# Fitting a minibinder to FosB

The surface covered by the starting binder is a stretch of β-sheet and neighboring loops on FosB, a bacterial metallothiol transferase. It offers leucines, an isoleucine and tyrosines alongside charged side chains. The binder, a 92-residue miniprotein, lays three strands against it, and its second helix reaches one edge.

Target sequence: MTLNAKSITIGLPVSDLEKSASWYEKLLMSDEKLVPVEGVIEYQIGSVWIQLFEEKINASKNVLCLEAENLEVEFERLKTLGIITNEVIEELSGILRYFDFTDPDGNKLSFYWLYEQE

Starting binder: SITQQAVDDLEKASKEVAAKYLKKGERAVIDAKLEPGNIVKVLMVYYLDGKAKAVKQLEVPVPEDKSDAALRQEIHDDVIAFILNSSAPARQ

Structure prediction before any mutation:
């Protein structure tokens, strides 16, 4: 028997909930959210939830990795929104292309696109 | 401060560790880079039968009081966890 869980929630500490909500809503292209309690906002990406909560804790070494259908489309969209500025698309040759970025509190994110292997 | 050579050695050792946990049909790509601010960026891709099934990235801080041995052990544990989690039945 394996784990029987309905969903997964990833908690991200933020210093200014309203500011971070605006930022994530631009990233996610959606303002659909849950506010389960005051001081907490949750956004859904498929079966995964991103939970923003106010706290002053050091950012994790973990990176929220989002697989893009079209990396350049996401890259140009985020540049237009001001979410990224000096970031560049990088490549691990023959494996994947990606760009890394951060939210206003330094929580780490990445969009990536995978080459097909033979 | 950590050096580029130490990161390169760590990457090589991490690939050797990964190889011990990979089963038939599995492959892993492990890449480690030293980034500004004494951060080691680790990028990992797990493949099963030629298809990429999982990607994980870590940005591991290396404060001045973290030894090379402690860093090595931390990243080796992360690599092992990644491979074992990626090969679990629920992810295949």
């Amino acid at each position: 028997m394996t784990l029987n869980a309905k969903s997964i929630t990833i908690g991200l500490p933020v210093s200014d909930l309203e500011k971070s909500a605006s930022w994530y809503e631009k990233l996610l292209m959606s303002d659909e959210k849950l506010v389960p309690v005051e001081g907490v906002i949750e956004y859904q990406i498929g079966s995964v939830w991103i939970q923003l909560f106010e706290e002053k804790i050091n950012a994790s070494k973990n990176v929220l990795c989002l697989e893009a259908e079209n990396l350049e489309v996401e890259f140009e969209r985020l540049k237009t929104l001001g979410i990224i500025t000096n970031e560049v698309i990088e490549e691990l040759s023959g494996i994947l292309r990606y760009f890394d970025f951060t939210d206003p509190d330094g929580n780490k994110l990445s969009f990536y696109w995978l080459y097909e292997q033979e | 401060s950590i050096t580029q050579q130490a990161v390169d050695d760590l990457e090589k050792a991490s690939k050797e560790v990964a190889a011990k946990y990979l089963k038939k049909g599995e492959r892993a790509v492990i890449d480690a880079k030293l980034e500004p601010g004494n951060i080691v960026k680790v990028l990992m891709v797990y493949y099963l039968d030629g298809k990429a099934k999982a990607v994980k990235q870590l940005e591991v801080p290396v404060p001045e009081d973290k030894s090379d041995a402690a860093l090595r052990q931390e990243i080796h544990d992360d690599v092992i966890a990644f491979i074992l989690n990626s090969s679990a039945p629920a992810r295949q």

All structures and binding effects here come from computer modelling, not from measurement. Each variant mutates the current lead, initially the starting binder, and is compared with it.

## Lys33→Met/Leu43→Gln/Glu74→Asp

Binder Lys33 forms a salt bridge with target Glu90 and a hydrogen bond with Tyr98. Binder Leu43 rests on target Leu92, Leu96 and Tyr98, while binder Glu74 pairs with target Lys61. In what direction, if any, would these mutations move binding?

Prediction: Downward. The lead stays.

No reliable bound structure emerges. Putting polar glutamine against a hydrophobic patch may be costly, but so may disturbing either salt bridge.

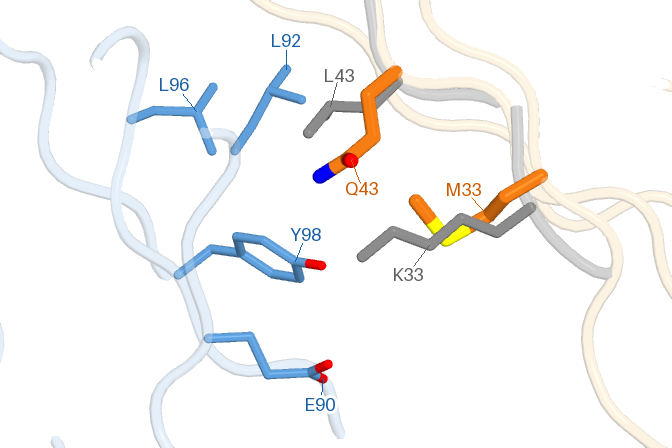
Leu43→Gln and Lys33→Met near target Glu90, Leu92, Leu96 and Tyr98, with old side chains gray, new ones orange and target residues blue. These views use one predicted model apiece and draw its polar contacts as dashes; the text goes by what most predictions agree on, which may be fewer bonds.

## Tyr47→Gln/Gly50→Ser

Binder Tyr47, on the second strand, lies against target Gln117, which the binder's loop residue Gly50 only grazes. Does this variant improve binding?

Prediction: No, it is a large regression and is dropped.

Its placement on FosB is uncertain. Losing the aromatic ring could remove useful packing, or the loop may need glycine's backbone freedom.

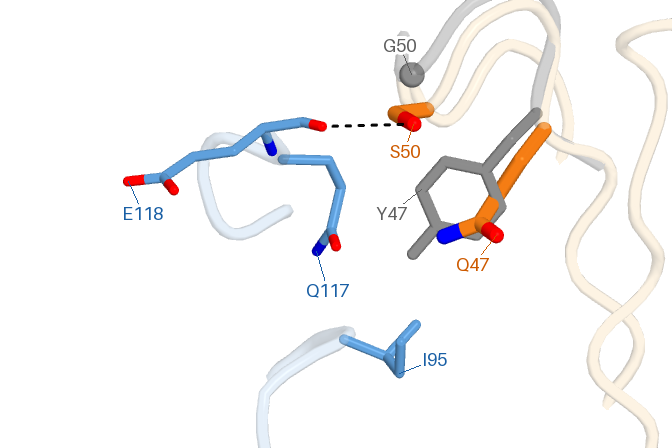
Tyr47→Gln and Gly50→Ser with target Ile95, Gln117 and Glu118.

## Asp31→Leu

Binder Asp31, on the first strand, touches target Leu92. Which binds more strongly, the leucine variant or the current lead?

Prediction: The lead, by a wide margin.

The variant finds no dependable pose. Leucine beside leucine looks like a natural match, and the contacts do not explain the loss.

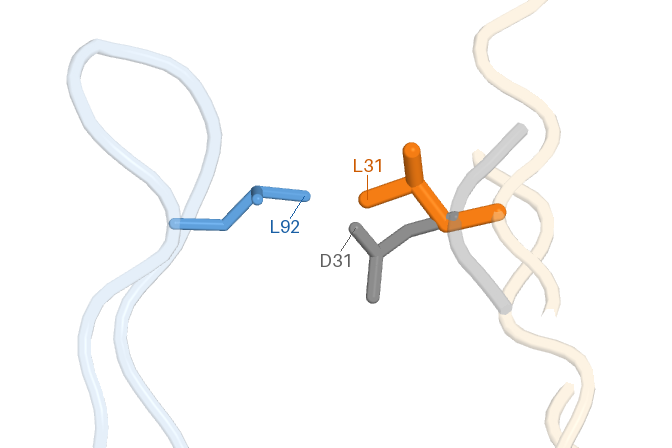
Asp31→Leu beside target Leu92.

## Lys41→Met/Glu59→Asp/Glu74→Gln

Binder Lys41 forms salt bridges with target Glu90 and Asp100, and both hydrogen-bonds to and leans on Tyr98. Binder Glu59 makes a backbone hydrogen bond with target Lys61, touches Lys108 and lies near the like-charged Asp100. Binder Glu74 pairs with target Lys61. Which way, if any, does binding move?

Prediction: Sharply downward, so the lead is unchanged.

The complex cannot be modelled confidently. A plausible cause is that positions 41 and 74 lose the charges for their salt bridges while position 59 stays acidic.

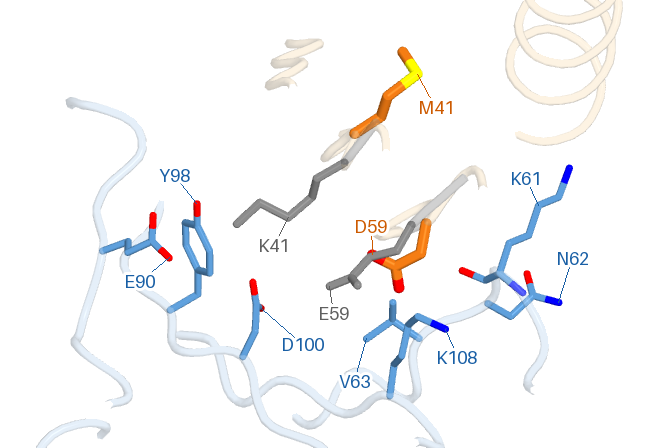
Glu59→Asp and Lys41→Met, laid onto the earlier design's pose, with target Lys61, Glu90, Tyr98, Asp100 and Lys108.

## Glu59→Met

On the binder's third strand, Glu59 bonds to the backbone of target Lys61 and rests on Lys108, with Asp100 close by. Is methionine an improvement here?

Prediction: Yes, an improvement. This variant becomes the current lead.

Met59 preserves the backbone bond and the Lys108 contact, though binder Lys33 loses its hydrogen bond to target Tyr98. The gain probably comes from removing repulsion with Asp100 while keeping a long side chain for packing.

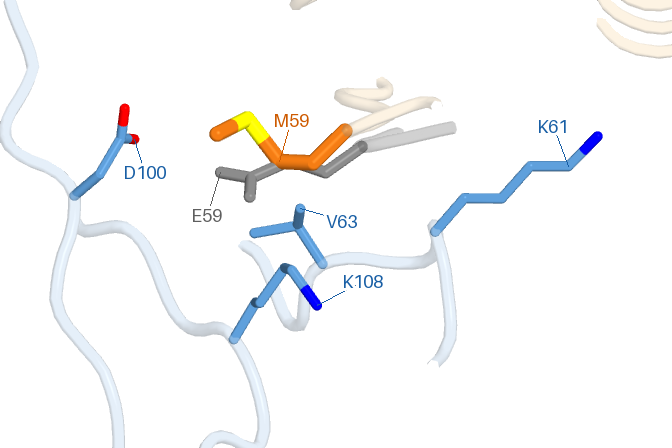
Glu59→Met with target Lys61, Val63, Asp100 and Lys108.

## Ala32→Leu/Glu35→Leu/Gln57→Phe

Binder Ala32 has no lasting target contact, and binder Glu35 sits near the like-charged target Glu90. Binder Gln57 touches target Val63 and hydrogen-bonds to Asp100. How does the variant rank against the current lead?

Prediction: The variant appears stronger, and all three mutations are carried forward.

Phe57 spreads across target Val63, Cys65, Leu96, Tyr98 and Ser110, while neither new leucine makes steady contact. Binder Met59 now touches target Asp100, and binder Lys41 lets go of target Glu90 and Tyr98. Filling a largely nonpolar pocket is an attractive explanation, but removing the charge at 35 or adding bulk at 32 could also contribute.

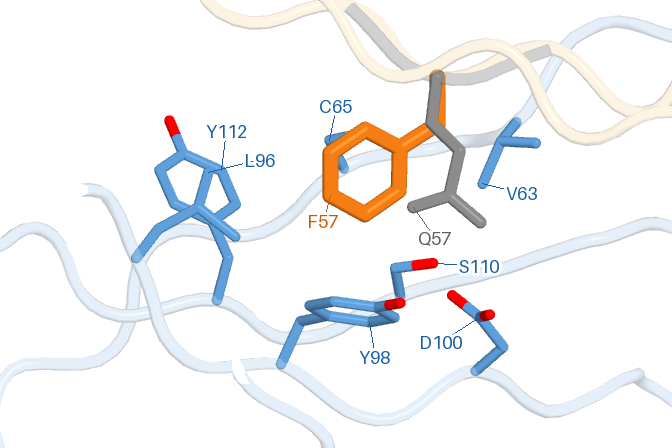
Gln57→Phe among target Val63, Cys65, Leu96, Tyr98 and Ser110.

## Ala52→Met/Lys56→Tyr

On the binder's third strand, Ala52 meets target Leu114 and Lys56 brushes target Asn62. Where, if anywhere, do these mutations take binding?

Prediction: Downward. Neither is kept.

Met52 still touches Leu114, and Tyr56 adds a hydrogen bond to Asn62. These contacts leave the decline unexplained; an extra hydrogen bond does not guarantee a gain.

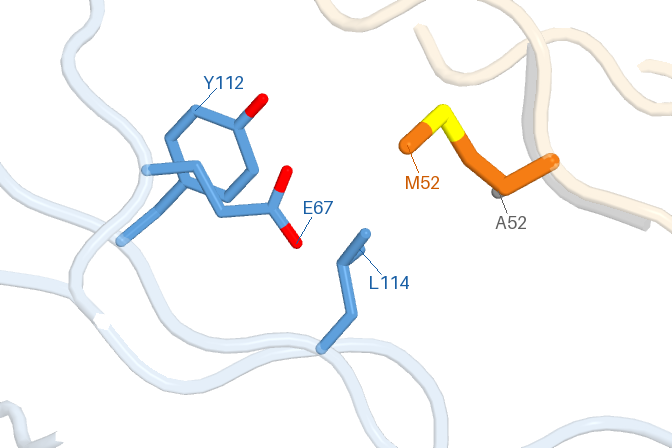
Ala52→Met with target Glu67, Tyr112 and Leu114.

## Lys33→Arg/Leu58→Phe

Binder Lys33 now only skims target Tyr98, while binder Leu58 lies on target Lys61 and Asn62. Does this pair improve binding?

Prediction: No; binding is neither better nor worse, and the lead stays.

Arg33 hydrogen-bonds to target Tyr98 and the backbone of Glu91. Phe58 keeps the leucine's partners, and binder Lys41 touches Tyr98 again. The new bonds may merely replace bonds to water.

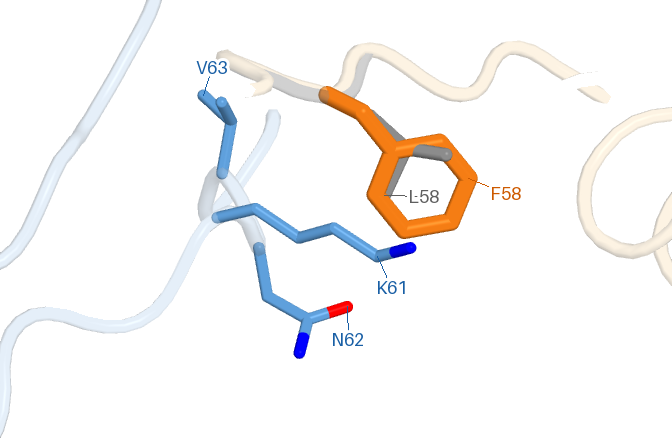
Leu58→Phe with target Lys61, Asn62 and Val63.

## Asp78→Trp

Binder Asp78, on the second helix, forms a salt bridge with target Lys61. Which binds more strongly, the variant or the current lead?

Prediction: The lead, by far.

The variant has no trustworthy docked position. Tryptophan cannot supply the negative charge that complements Lys61, and its bulk may also crowd this edge.

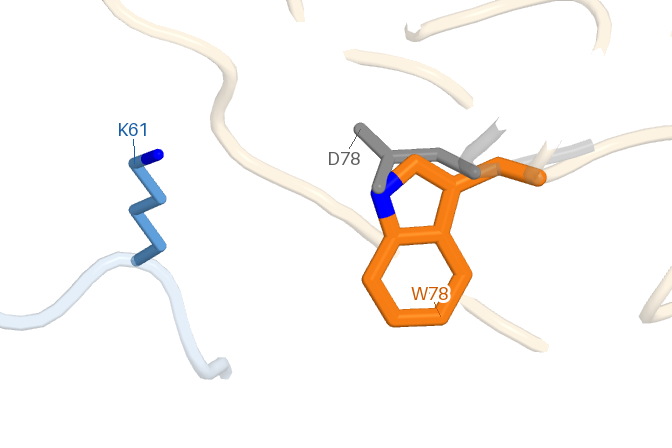
Asp78→Trp beside target Lys61.

## Val29→Leu/Val55→Leu

Binder Val29 touches target Ile95, and binder Val55 sits against target Tyr112 and Leu114. In what direction, if any, would two leucines move binding?

Prediction: Steeply downward. Both valines stay.

Leu29 adds target Leu92, while Leu55 trades Leu114 for Cys65. Binder Lys33 regains target Glu90, but binder Arg27, Leu43 and Ala52 lose target Gln117, Tyr98 and Leu114, respectively. This suggests that longer side chains shift the way the sheets meet.

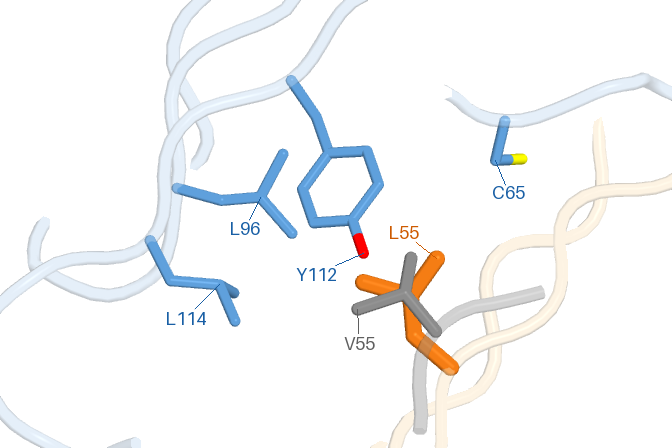
Val55→Leu with target Cys65, Leu96, Tyr112 and Leu114.

## Leu58→Asn/Val60→Glu

Binder Leu58 covers target Lys61 and Asn62, and binder Val60 just reaches Lys61. Is this variant an improvement?

Prediction: No, a large regression, and it is set aside.

Asn58 makes only glancing contact. Glu60 forms a salt bridge with target Lys61, but binder Glu74 loses its own. Although binder Lys33 picks up target Glu90 and binder Met59 touches target Val63, the likely balance at Lys61 is one salt bridge swapped for another, with less packing from position 58.

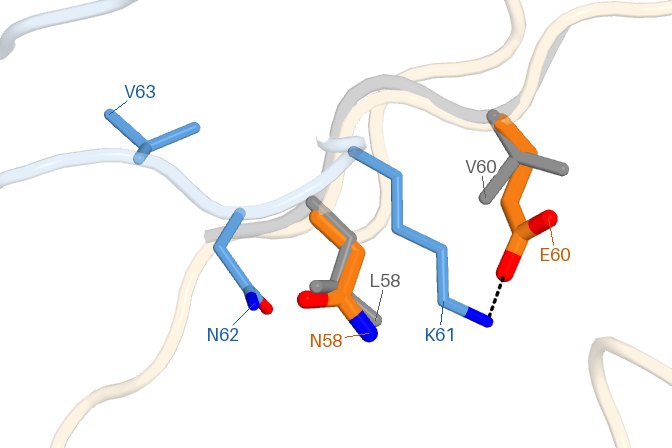
Leu58→Asn and Val60→Glu with target Lys61, Asn62 and Val63.

## Lys41→Leu/Leu58→Ala/Met59→Ala

Binder Lys41 pairs with target Asp100, and binder Leu58 rests on target Lys61 and Asn62. Binder Met59 bonds to the Lys61 backbone and touches target Asp100 and Lys108. Which ranks higher, variant or lead?

Prediction: The current lead binds much more strongly and is retained.

Leu41 and Ala58 hardly reach the target, and Ala59 keeps the backbone bond and Lys108 but loses Asp100. Binder Phe57 and Arg27 lose target Leu96 and Gln117, respectively, while binder Lys33 regains target Glu90. Lost charge pairing and thinner packing probably share the blame.

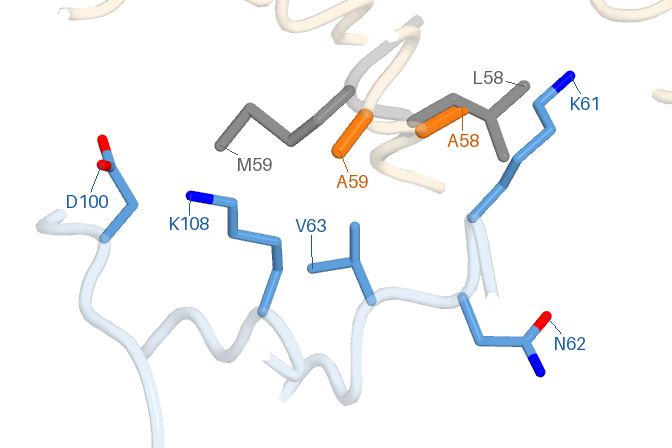
Met59→Ala and Leu58→Ala with target Lys61, Asn62, Asp100 and Lys108.

## Phe57→Val/Leu58→Gln/Glu74→Ile

Binder Phe57 fills the target pocket around Cys65 and Tyr98, while binder Leu58 and Glu74 both engage target Lys61. Which way, if any, does binding go?

Prediction: Far downward. The lead stands.

No convincing complex is obtained. A smaller pocket residue, a polar replacement for leucine and the removal of a salt bridge are all possible causes.

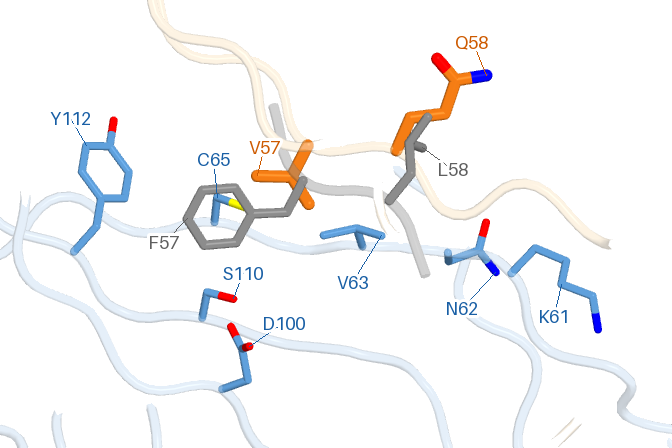
Phe57→Val and Leu58→Gln with target Lys61, Asn62, Val63, Cys65 and Ser110.

## Lys33→Leu

Binder Lys33 makes only slight contact with target Tyr98. Does leucine improve binding?

Prediction: No; binding is about the same, so the mutation is not adopted.

Leu33 is equally peripheral, suggesting that the lead depends little on a charge here.

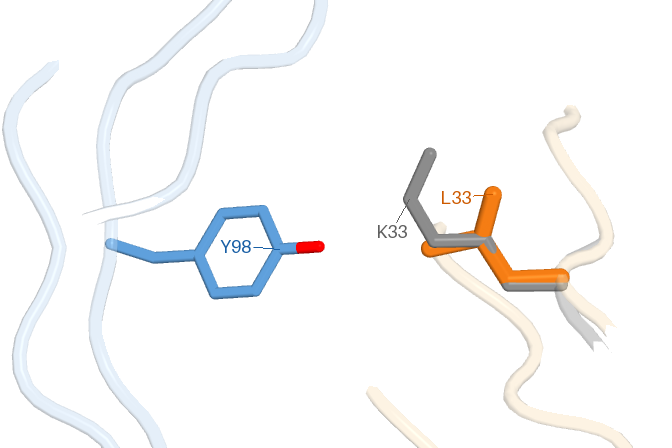
Lys33→Leu near target Tyr98.

## Asp31→Phe/Val45→Leu

Binder Asp31 touches target Leu92, and binder Val45 touches target Ile95. Which binds more strongly, this variant or the current lead?

Prediction: Neither; they look equivalent, and the lead stays.

Both new residues keep the same partners. Binder Lys41 gains target Tyr98, while binder Ala52 loses target Leu114. Given the earlier result with Leu31, position 31 follows no simple rule about hydrophobicity, though the surrounding sequence differs.

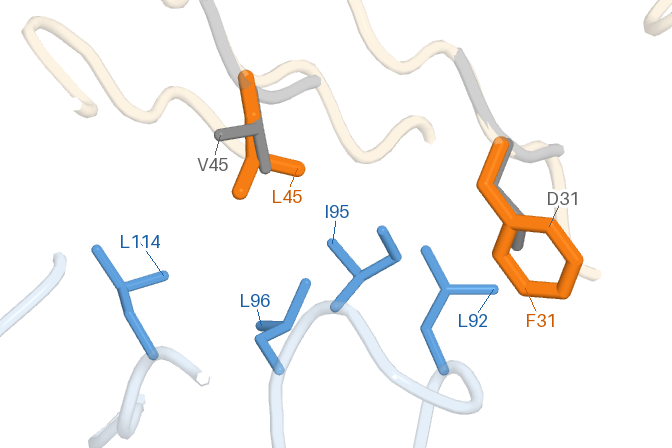
Val45→Leu and Asp31→Phe with target Leu92, Ile95, Leu96 and Leu114.

## Lys33→Leu/Pro89→Ala

Binder Lys33 grazes target Tyr98, and Pro89, in the binder's second helix, has no lasting target contact. In what direction, if any, would this pair move binding?

Prediction: Upward. The variant becomes the current lead.

Leu33 still only grazes Tyr98, and Ala89 makes no steady contact. Since Lys33→Leu alone changes little, the evidence points to Pro89→Ala, by itself or in combination. Alanine may steady the helix by restoring a backbone hydrogen-bond donor, but the interface contacts offer no explanation.

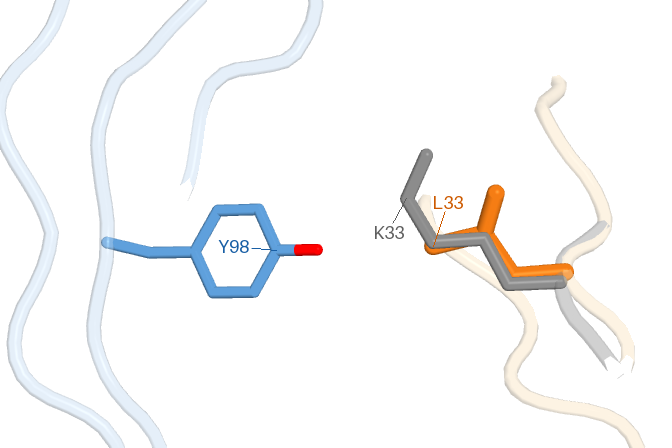
Lys33→Leu beside target Tyr98.

## Leu43→Ile/Val55→Trp/Phe57→Trp

Binder Leu43 rests on target Tyr98, and binder Val55 on target Tyr112 and Leu114. Binder Phe57 occupies the pocket between target Val63, Cys65, Leu96, Tyr98 and Ser110. Does this variant improve binding?

Prediction: No, it is a severe regression and is discarded.

Its bound arrangement is unresolved. Two neighboring tryptophans may overfill the space between the sheets, although an effect of Ile43 cannot be excluded.

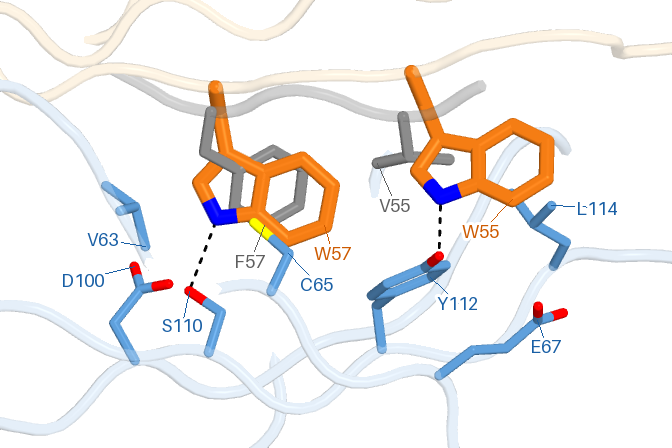
Phe57→Trp and Val55→Trp with target Val63, Cys65, Ser110, Tyr112 and Leu114.

## Leu35→Glu/Phe57→Gln

These mutations restore two starting residues. Binder Leu35 has no steady target partner, whereas binder Phe57 spans the pocket from target Val63 to Tyr98. Which binds more strongly, variant or lead?

Prediction: The current lead, which is kept.

Glu35 makes no steady contact. Gln57 touches target Val63 and Cys65 and hydrogen-bonds to Ser110 but misses Leu96 and Tyr98, while binder Lys41 returns to Tyr98. Polar bonding seems a poor substitute for the ring's packing, though positions 35 and 57 again change together.

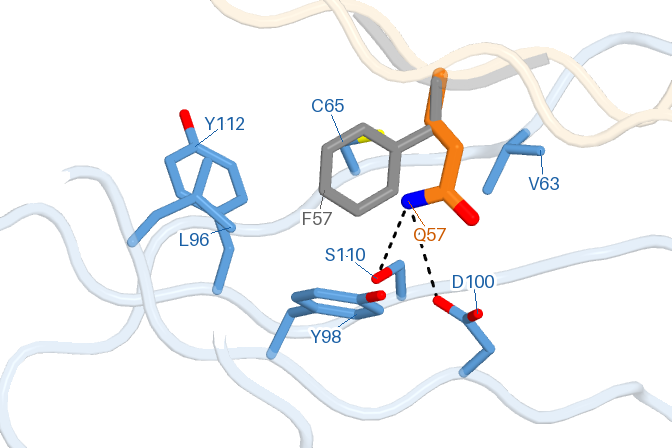
Phe57→Gln with target Val63, Cys65, Leu96, Tyr98 and Ser110.

## The resulting design

The best design carries Ala32→Leu/Lys33→Leu/Glu35→Leu/Gln57→Phe/Glu59→Met/Pro89→Ala. It is predicted to bind far better than the starting binder, with a confidently modelled interface.

Final binder: SITQQAVDDLEKASKEVAAKYLKKGERAVIDLLLLPGNIVKVLMVYYLDGKAKAVKFLMVPVPEDKSDAALRQEIHDDVIAFILNSSAAARQ

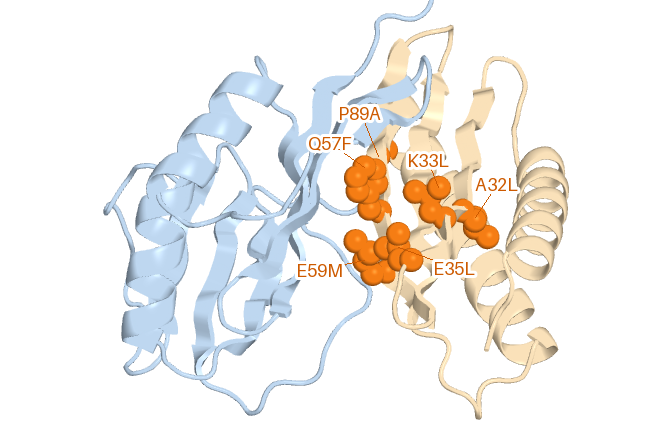
The whole final complex, with the target pale blue, the binder pale orange and side chains that differ from the start as orange spheres.

## What FosB wants from a binder

The predictions favor a closely fitted third strand. That means phenylalanine at binder position 57 for the pocket of target Val63, Cys65, Leu96, Tyr98 and Ser110, and a sizable hydrophobic residue at 58 against target Lys61 and Asn62. At 59 they favor long, uncharged methionine beside target Asp100, with its backbone bonded to Lys61.

Around this core, the favored design keeps compact binder Ala52 and Val55 against the target's Tyr112/Leu114 patch, Val29 and Val45 on target Ile95, and Leu43 on target Tyr98. Binder Arg27 and Tyr47 hold target Gln117. Charges are matched, with binder Lys41 facing target Asp100, and binder Glu74 and Asp78 facing target Lys61. Binder position 33 looks tolerant, and alanine appears preferable to proline at 89.

The predictions argue against an acid at binder position 59, leucine at 31 and tryptophan at 78. With less certainty, since these mutations come in groups, they also discourage enlarging Val55, shrinking Phe57 or Leu58, and neutralizing Lys41 or Glu74.